# Substitutions in an antibody Fv against a methyltransferase

The target is methylated-DNA--[protein]-cysteine S-methyltransferase from the Patescibacteria group.

Target sequence: MTSFQKRVYEVVKKIPRGKVLTYKEIAQKIGSPNSARAVGSALNKNYNSKIPCHRVIRSDGKIGKYNRGSKKKINLLKKEGAF

Starting Fv, each chain numbered sequentially: VH: DVQLQESGPSLVKPSQTLSLTCSVTGDSKSINRLSWIRKFPGNRLEYMGYVTRDGDTGYNPSLKSRISITRDTSKNQYYLDLNSVTTEDTATYYCANLPDDYWGQGTLVTVSA VL: DIVLTQSPATLSVTPGNSVSLSCRASQSDDYFIHWYQQKSHESPRLLIKYDDERVSGIPSRFRGRGRGTRFRLSINSVETEDFGMYFCQQFNIFLPTFGGGTKLEIK

Backbone model:
């Protein structure tokens, strides 16, 4: 696991239930403000269920319907009160 | 379940602030975010913005400089303030909990000199 | 900004006939669409969520589908209670967007 991945996961694990952060916000918080795409890649590689990757969304608020697990992500966010 | 009801003036003069209240009864704790939507005389709908249970807001960019959405959780009330109104702000205003499909009955606000 | 274009603006139909209402997104990304109905003097009512999931209690004559930027709401054998406005809405975590609406009226 790379140093970059560890920094991403440390920020993401702290996102409370009912809250979200954007990929861009994660990139800024880890000191790599232009790395939003790499943040997304790091989250896709995560197998640790304690990391709430579903709480990270695009800055435009869109969730693509053909992305794997998109309905599951939407349902989790709604259950958690994020929207 | 949850019931939403809008209240406030039905007539506002141009340049004034339009202020509306959304009162929530029933299972008010099930509301995670409260939205304001308006319907213009031509039957067009516009999503205005929201406030969450924790006070986070999001506003339609077309209204961003004029709109404020707030809440008072102790009163189960949510508020819409729209500054510097013109006749083009004449509409029926709804509060809603979306997508759970809870809507108020709507209140018509006319902006006229 | 995404724009949802609904057509036709007005659709006249004799009860018993079937209709299809169109909603087209201005962007090519595949997004979920909800469909709302609003009858005169009523608040909007959710019919279809996430392109094709009928809300509990909505009659089976209402069907939604979407592919790419094109979305449709079909109403088989229109009933007199179906007349009113129909809006598509793009799902968005922050700020959803409504289409301009289609008025379904008696022919």
């Amino acid at each position: 696991m790379t140093s970059f991945q560890k920094r991403v996961y440390e920020v993401v694990k702290k996102i409370p239930r009912g809250k979200v952060l954007t990929y861009k916000e994660i990139a800024q918080k880890i000191g790599s403000p232009n790395s939003a795409r790499a943040v997304g890649s790091a989250l896709n590689k995560n197998y640790n269920s304690k990391i709430p990757c579903h709480r990270v969304i695009r800055s435009d608020g869109k969730i693509g319907k053909y992305n794997r697990g998109s309905k599951k992500k939407i349902n989790l966010l709604k259950k958690e009160g994020a929207f | 379940d949850v019931q939403l009801q809008e209240s406030g003036p039905s007539l506002v003069k141009p340049s004034q602030t339009l202020s509306l209240t959304c009162s929530v009864t029933g299972d008010s704790k099930s509301i995670n975010r409260l939205s304001w939507i308006r319907k213009f005389p031509g039957n067009r709908l516009e999503y205005m913005g929201y406030v969450t249970r924790d006070g986070d807001t999001g506003y339609n960019p077309s209204l961003k400089s004029r709109i404020s959405i707030t809440r008072d959780t102790s009163k189960n009330q949510y508020y819409l303030d729209l500054n510097s109104v013109t006749t083009e702000d004449t509409a029926t205003y709804y509060c809603a909990n979306l997508p759970d499909d809870y809507w108020g009955q709507g209140t018509l606000v006319t902006v006229s000199a | 900004d995404i724009v949802l274009t609904q057509s036709p603006a007005t659709l006249s139909v004799t009860p018993g006939n079937s209709v299809s209402l169109s909603c087209r997104a201005s962007q090519s990304d595949d997004y979920f669409i909800h469909w709302y109905q609003q009858k005169s003097h009523e608040s909007p009512r959710l019919l279809i969520k996430y392109d094709d999931e009928r809300v509990s209690g909505i009659p089976s004559r209402f069907r939604g589908r979407g592919r790419g930027t094109r979305f449709r709401l079909s109403i088989n054998s229109v009933e007199t209670e179906d007349f009113g406005m129909y809006f598509c809405q793009q799902f968005n975590i922050f700020l959803p967007t409504f289409g301009g609406g289609t008025k379904l009226e008696i022919k």

All structures and binding changes described here are computed predictions, not measurements.

## Step 1: heavy Pro99Ala

Pro99, in CDR-H3, rests against target Phe83. The substitution is predicted to be highly beneficial for binding, and the variant becomes the running best. Alanine keeps that contact and adds a backbone hydrogen bond to target Lys78, plausibly because it frees the backbone from proline's ring.

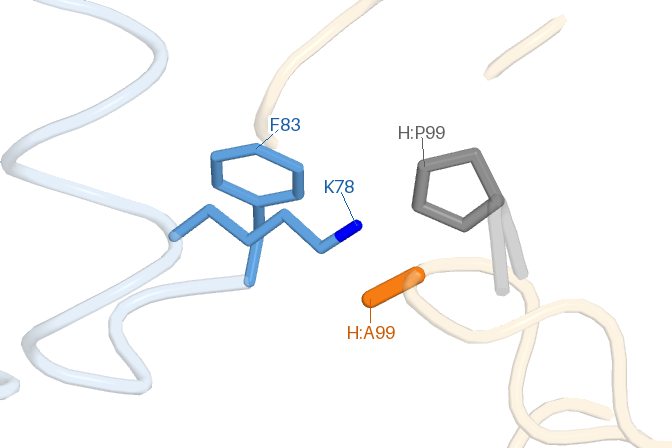
Heavy Pro99Ala beside target Lys78 and Phe83, with the old side chain gray, the new one orange and target residues blue. Throughout, dashed lines are the polar contacts of just the one model drawn; the text counts only contacts that most of the models share.

## Step 2: light Asp52Glu

Asp52, in CDR-L2, only grazes target Lys71. Against the running best, glutamate likely loses on binding. It finds no stable partner, and light Tyr31, Phe32 and Asp51 lose contacts with target Lys65. The longer side chain may unsettle its neighbors.

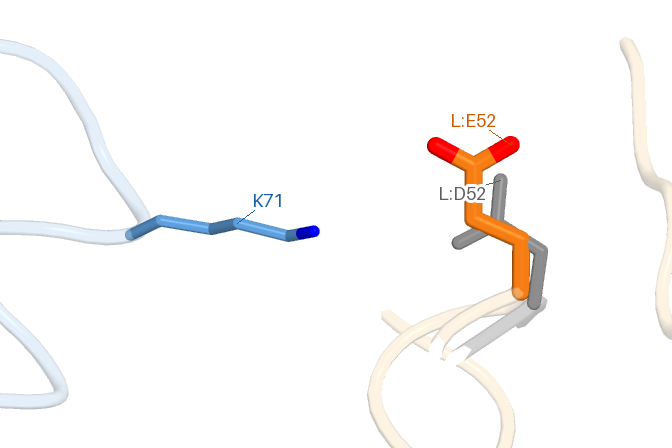
Light Asp52Glu with target Lys71.

## Step 3: heavy Asn32Ala and light Asp29Tyr

Heavy Asn32 (CDR-H1) touches target Gly81, while light Asp29 (CDR-L1) brushes target Lys65 and Tyr66. Predicted affinity worsens greatly. Ala32 still touches Gly81 and Tyr29 meets target Arg58 and Lys62, but light Tyr31 and Phe32 lose contacts with Lys65. Removing an acid near basic residues may hurt, though neither substitution is tested alone.

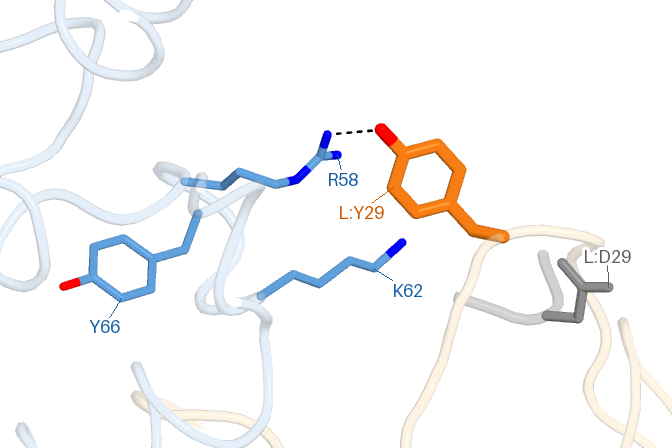
Light Asp29Tyr with target Arg58, Lys62 and Tyr66.

## Step 4: light Phe94Thr

Phe94, in CDR-L3, covers target Val20, Thr22, Ile57 and Gly61. The variant is thought to be far less able to bind, and the complex cannot be modelled reliably. Threonine is probably too small and polar to cover this largely nonpolar patch.

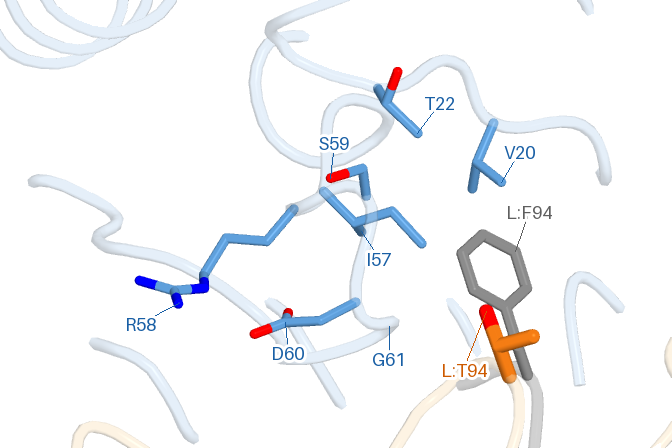
Light Phe94Thr with target Val20, Thr22 and Ile57 through Gly61.

## Step 5: heavy Ala99Met

Ala99 touches target Phe83 and hydrogen-bonds through its backbone to target Lys78. Methionine is predicted to be very harmful to binding. It contacts both residues but lacks the hydrogen bond, and light Phe94 shifts away from target Val20. The lost bond may explain part of the cost.

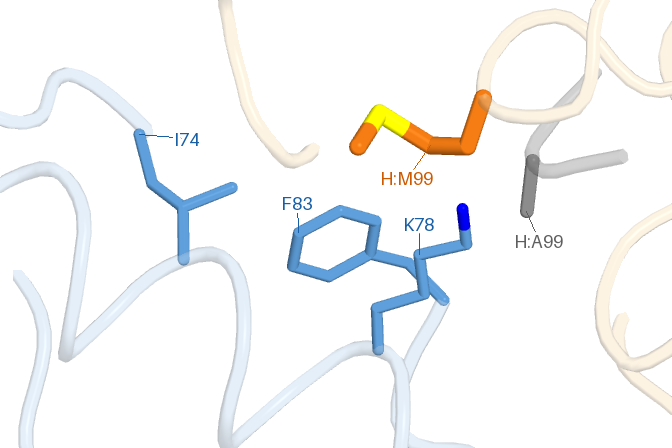
Heavy Ala99Met with target Ile74, Lys78 and Phe83.

## Step 6: heavy Asp100Gly

Asp100, in CDR-H3, forms a salt bridge with Lys78 on a target helix. Glycine likely loses to the running best on binding by a wide margin. No trustworthy arrangement of the complex emerges. Glycine removes the charge and may also loosen the loop.

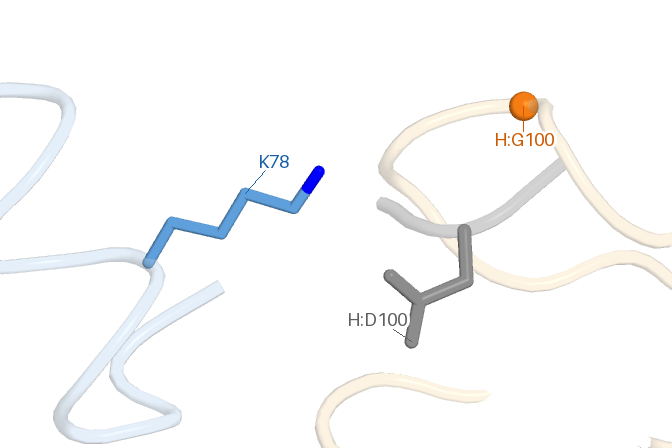
Heavy Asp100Gly, laid onto the earlier design's pose, with target Lys78.

## Step 7: light Phe32Glu

Phe32, in CDR-L1, lies against target Lys65, Lys71 and Ile74. Predicted affinity falls. Glutamate retains only the Ile74 contact and pairs with neither lysine. Lysine has a long hydrocarbon stem, and a ring that covers it seems more useful here than an opposite charge.

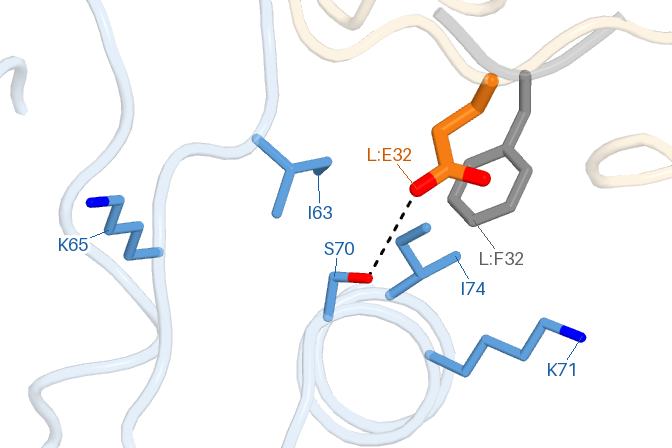
Light Phe32Glu with target Ile63, Lys65, Ser70, Lys71 and Ile74.

## Step 8: light Ser28Ala and light Glu53Tyr

Ser28 (CDR-L1) has no lasting target contact, whereas Glu53 (CDR-L2) forms a salt bridge with target Lys71. The pair is thought to leave the Fv much less able to bind. Neither new residue engages the target. The missing salt bridge is the likelier cause, but an indirect effect of Ala28 remains possible.

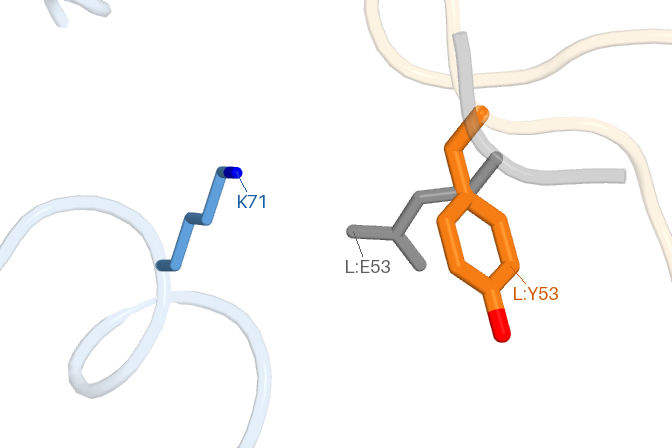
Light Glu53Tyr with target Lys71.

## Step 9: light Phe91Tyr

Phe91, in CDR-L3, sits against target Ile74 and Phe83. For predicted binding, the substitution is strongly harmful. Tyrosine trades Ile74 for target Lys78, heavy Asn32 and Arg33 find new partners, and heavy Asp54 loses target Lys19. The added hydroxyl may fit this nonpolar site poorly and displace the whole Fv.

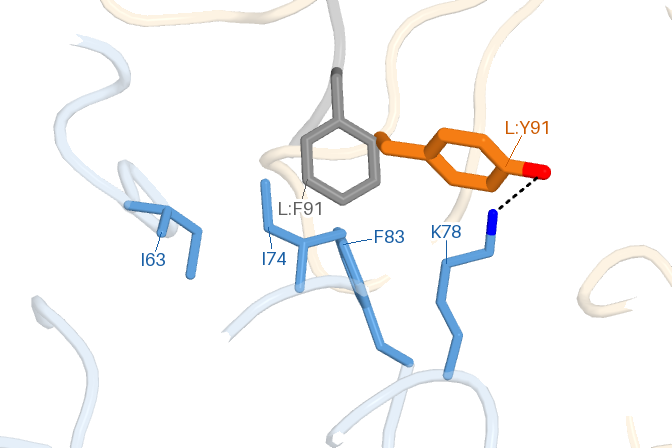
Light Phe91Tyr with target Ile63, Ile74, Lys78 and Phe83.

## Step 10: heavy Ala99Tyr

The running best still has Ala99 against target Phe83, with its backbone bonded to target Lys78. Tyrosine likely ties on binding, so alanine stays. Both interactions survive, which argues that size alone was not methionine's problem. The two favored residues share the backbone hydrogen bond that proline and methionine lack.

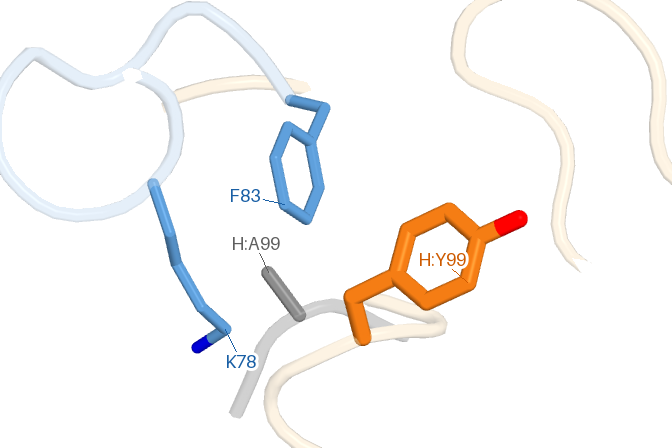
Heavy Ala99Tyr with target Lys78 and Phe83.

## Step 11: heavy Asp54Ser

Asp54, in CDR-H2, forms a salt bridge with Lys19 in a target loop. Predicted affinity is roughly maintained, and the substitution is not adopted. Serine hydrogen-bonds to Lys19 instead. Heavy Asp56 also pairs with this lysine, which may make the charge at 54 dispensable.

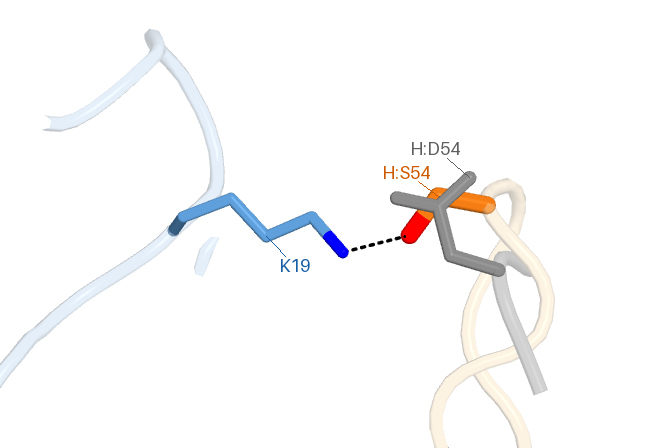
Heavy Asp54Ser with target Lys19.

## Step 12: light Asn92Asp and light Ile93Asp

In CDR-L3, Asn92 touches target Gly61 and hydrogen-bonds to the backbone of target Asp60. Ile93 nestles among target Ile57, Gly61, Ile63 and Phe83, and its backbone bonds to that of Gly61. The variant is expected to be far less able to bind, and its placement is uncertain. Asp92 could be repelled by Asp60, and Asp93 would put charge in a hydrophobic site. Either might suffice.

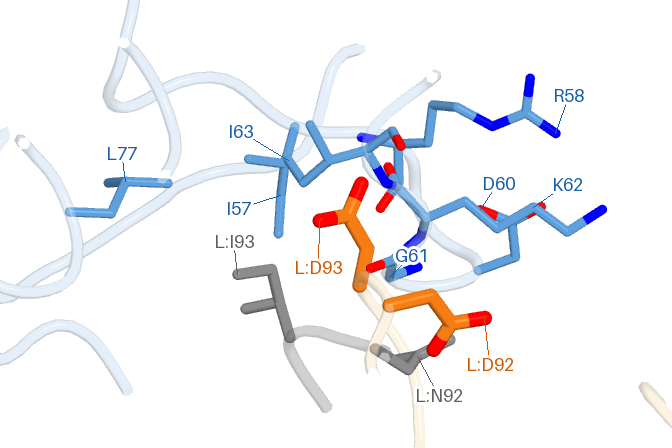
Light Asn92Asp and Ile93Asp, laid onto the earlier design's pose, with target Ile57, Arg58, Asp60 through Ile63 and Leu77.

## Step 13: heavy Asp100Ser

Asp100 remains paired with target Lys78 in the running best. Serine is predicted to be severely harmful to binding. It makes no persistent target contact. Since both serine and glycine fare badly, the lost charge is a better explanation than glycine's flexibility.

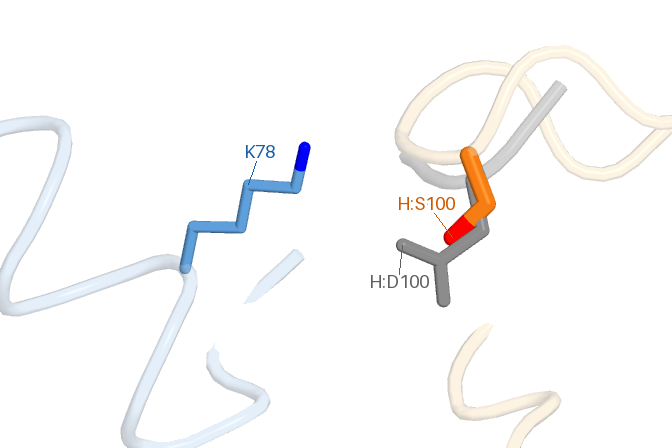
Heavy Asp100Ser with target Lys78.

## Step 14: heavy Asp54Gln and light Phe32Tyr

Heavy Asp54 pairs with target Lys19, and light Phe32 contacts target Lys65, Lys71 and Ile74. The variant likely ties with the running best on binding and is not kept. Gln54 touches Lys19 without a salt bridge, while Tyr32 preserves the ring's contacts and hydrogen-bonds to target Ser70. Both may be tolerated, or their effects may cancel.

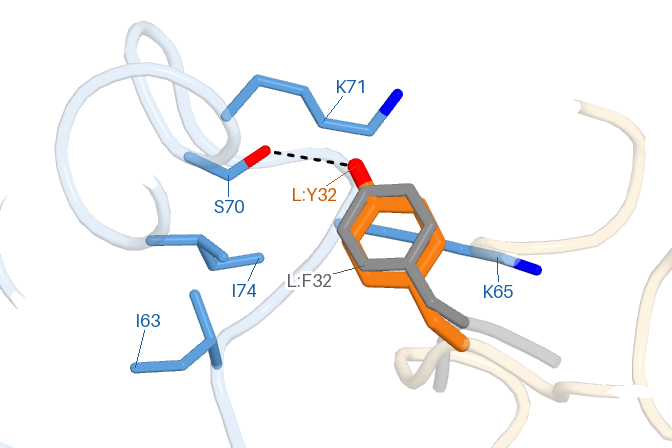
Light Phe32Tyr with target Ile63, Lys65, Ser70, Lys71 and Ile74.

## Step 15: light Tyr50Thr and light Phe94Ser

Tyr50, in CDR-L2, leans on target Lys71 and Ile74, and Phe94 covers the patch around target Ile57. Predicted affinity drops sharply, and no dependable bound structure results. Step 4 suggests that losing Phe94 could be enough, so the importance of Tyr50 is unresolved.

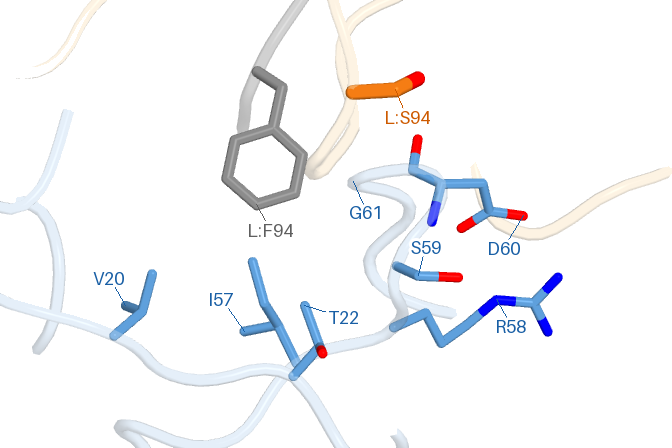
Light Phe94Ser, laid onto the earlier design's pose, with target Val20, Thr22 and Ile57 through Gly61.

## Step 16: heavy Gly58Tyr and light Tyr31Leu

Heavy Gly58 (CDR-H2) has no stable target contact. Light Tyr31 (CDR-L1) touches target Lys62 and hydrogen-bonds through its backbone to target Lys65. The pair is thought to leave the Fv better able to bind, and both are carried forward.

Neither new residue holds the target directly. Instead, light Asp29 gains a salt bridge to target Arg58 and a backbone hydrogen bond to Lys62, while light Asp30 pairs with Lys65 as light Asp51 lets go. A resettled CDR-L1 may explain the gain, but neither substitution can be credited alone.

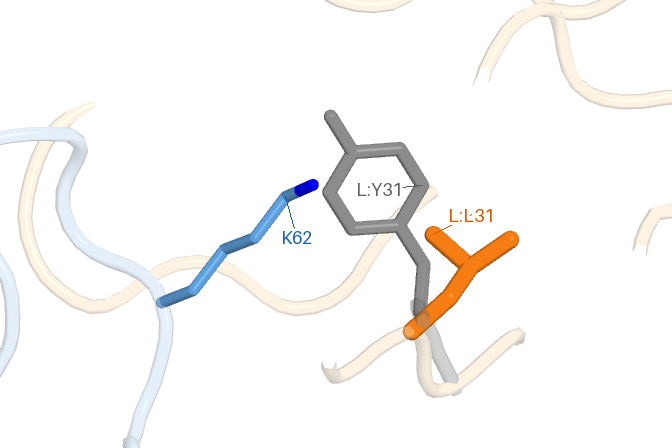
Light Tyr31Leu with target Lys62.

## The final design

The best design overall carries heavy Pro99Ala, heavy Gly58Tyr and light Tyr31Leu. It is predicted to bind far better than the starting Fv, and its interface is modelled with confidence.

Final sequence: VH: DVQLQESGPSLVKPSQTLSLTCSVTGDSKSINRLSWIRKFPGNRLEYMGYVTRDGDTYYNPSLKSRISITRDTSKNQYYLDLNSVTTEDTATYYCANLADDYWGQGTLVTVSA VL: DIVLTQSPATLSVTPGNSVSLSCRASQSDDLFIHWYQQKSHESPRLLIKYDDERVSGIPSRFRGRGRGTRFRLSINSVETEDFGMYFCQQFNIFLPTFGGGTKLEIK

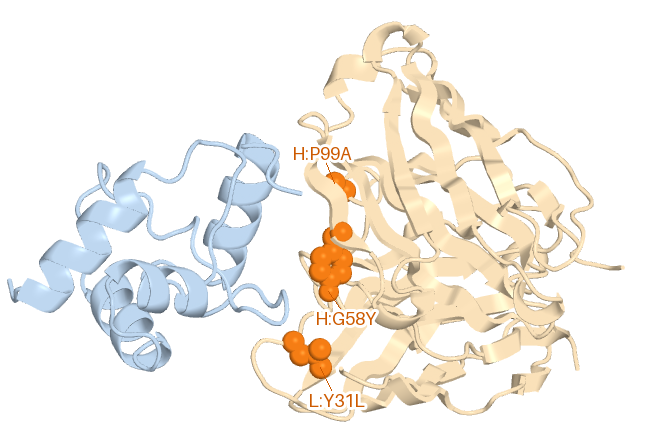
The final complex, with the target pale blue, the Fv pale orange and side chains that differ from the start as orange spheres.

## What this target wants from a binder

The predictions favor a hydrophobic CDR-L3, with light Phe91, Ile93 and Phe94 covering target Ile57, Ile63, Ile74 and Phe83. Light 32 suits an aromatic ring against the helix bearing Lys71. Heavy 99 does best with alanine or tyrosine, whose backbones bond to target Lys78.

Around this core, the predictions favor acids facing the target's basic residues. The clearest case is heavy Asp100 with Lys78. Less direct evidence supports light Glu53 with Lys71, and light Asp29 and Asp30 near Arg58 and Lys65. The charge at heavy 54 appears optional.

The changes to avoid are a small polar residue at light 94, a hydroxyl on light Phe91, acids at light 92 and 93 together, and glutamate at light 32 or 52. Proline or methionine at heavy 99 and loss of the acid at heavy 100 are also predicted to weaken binding.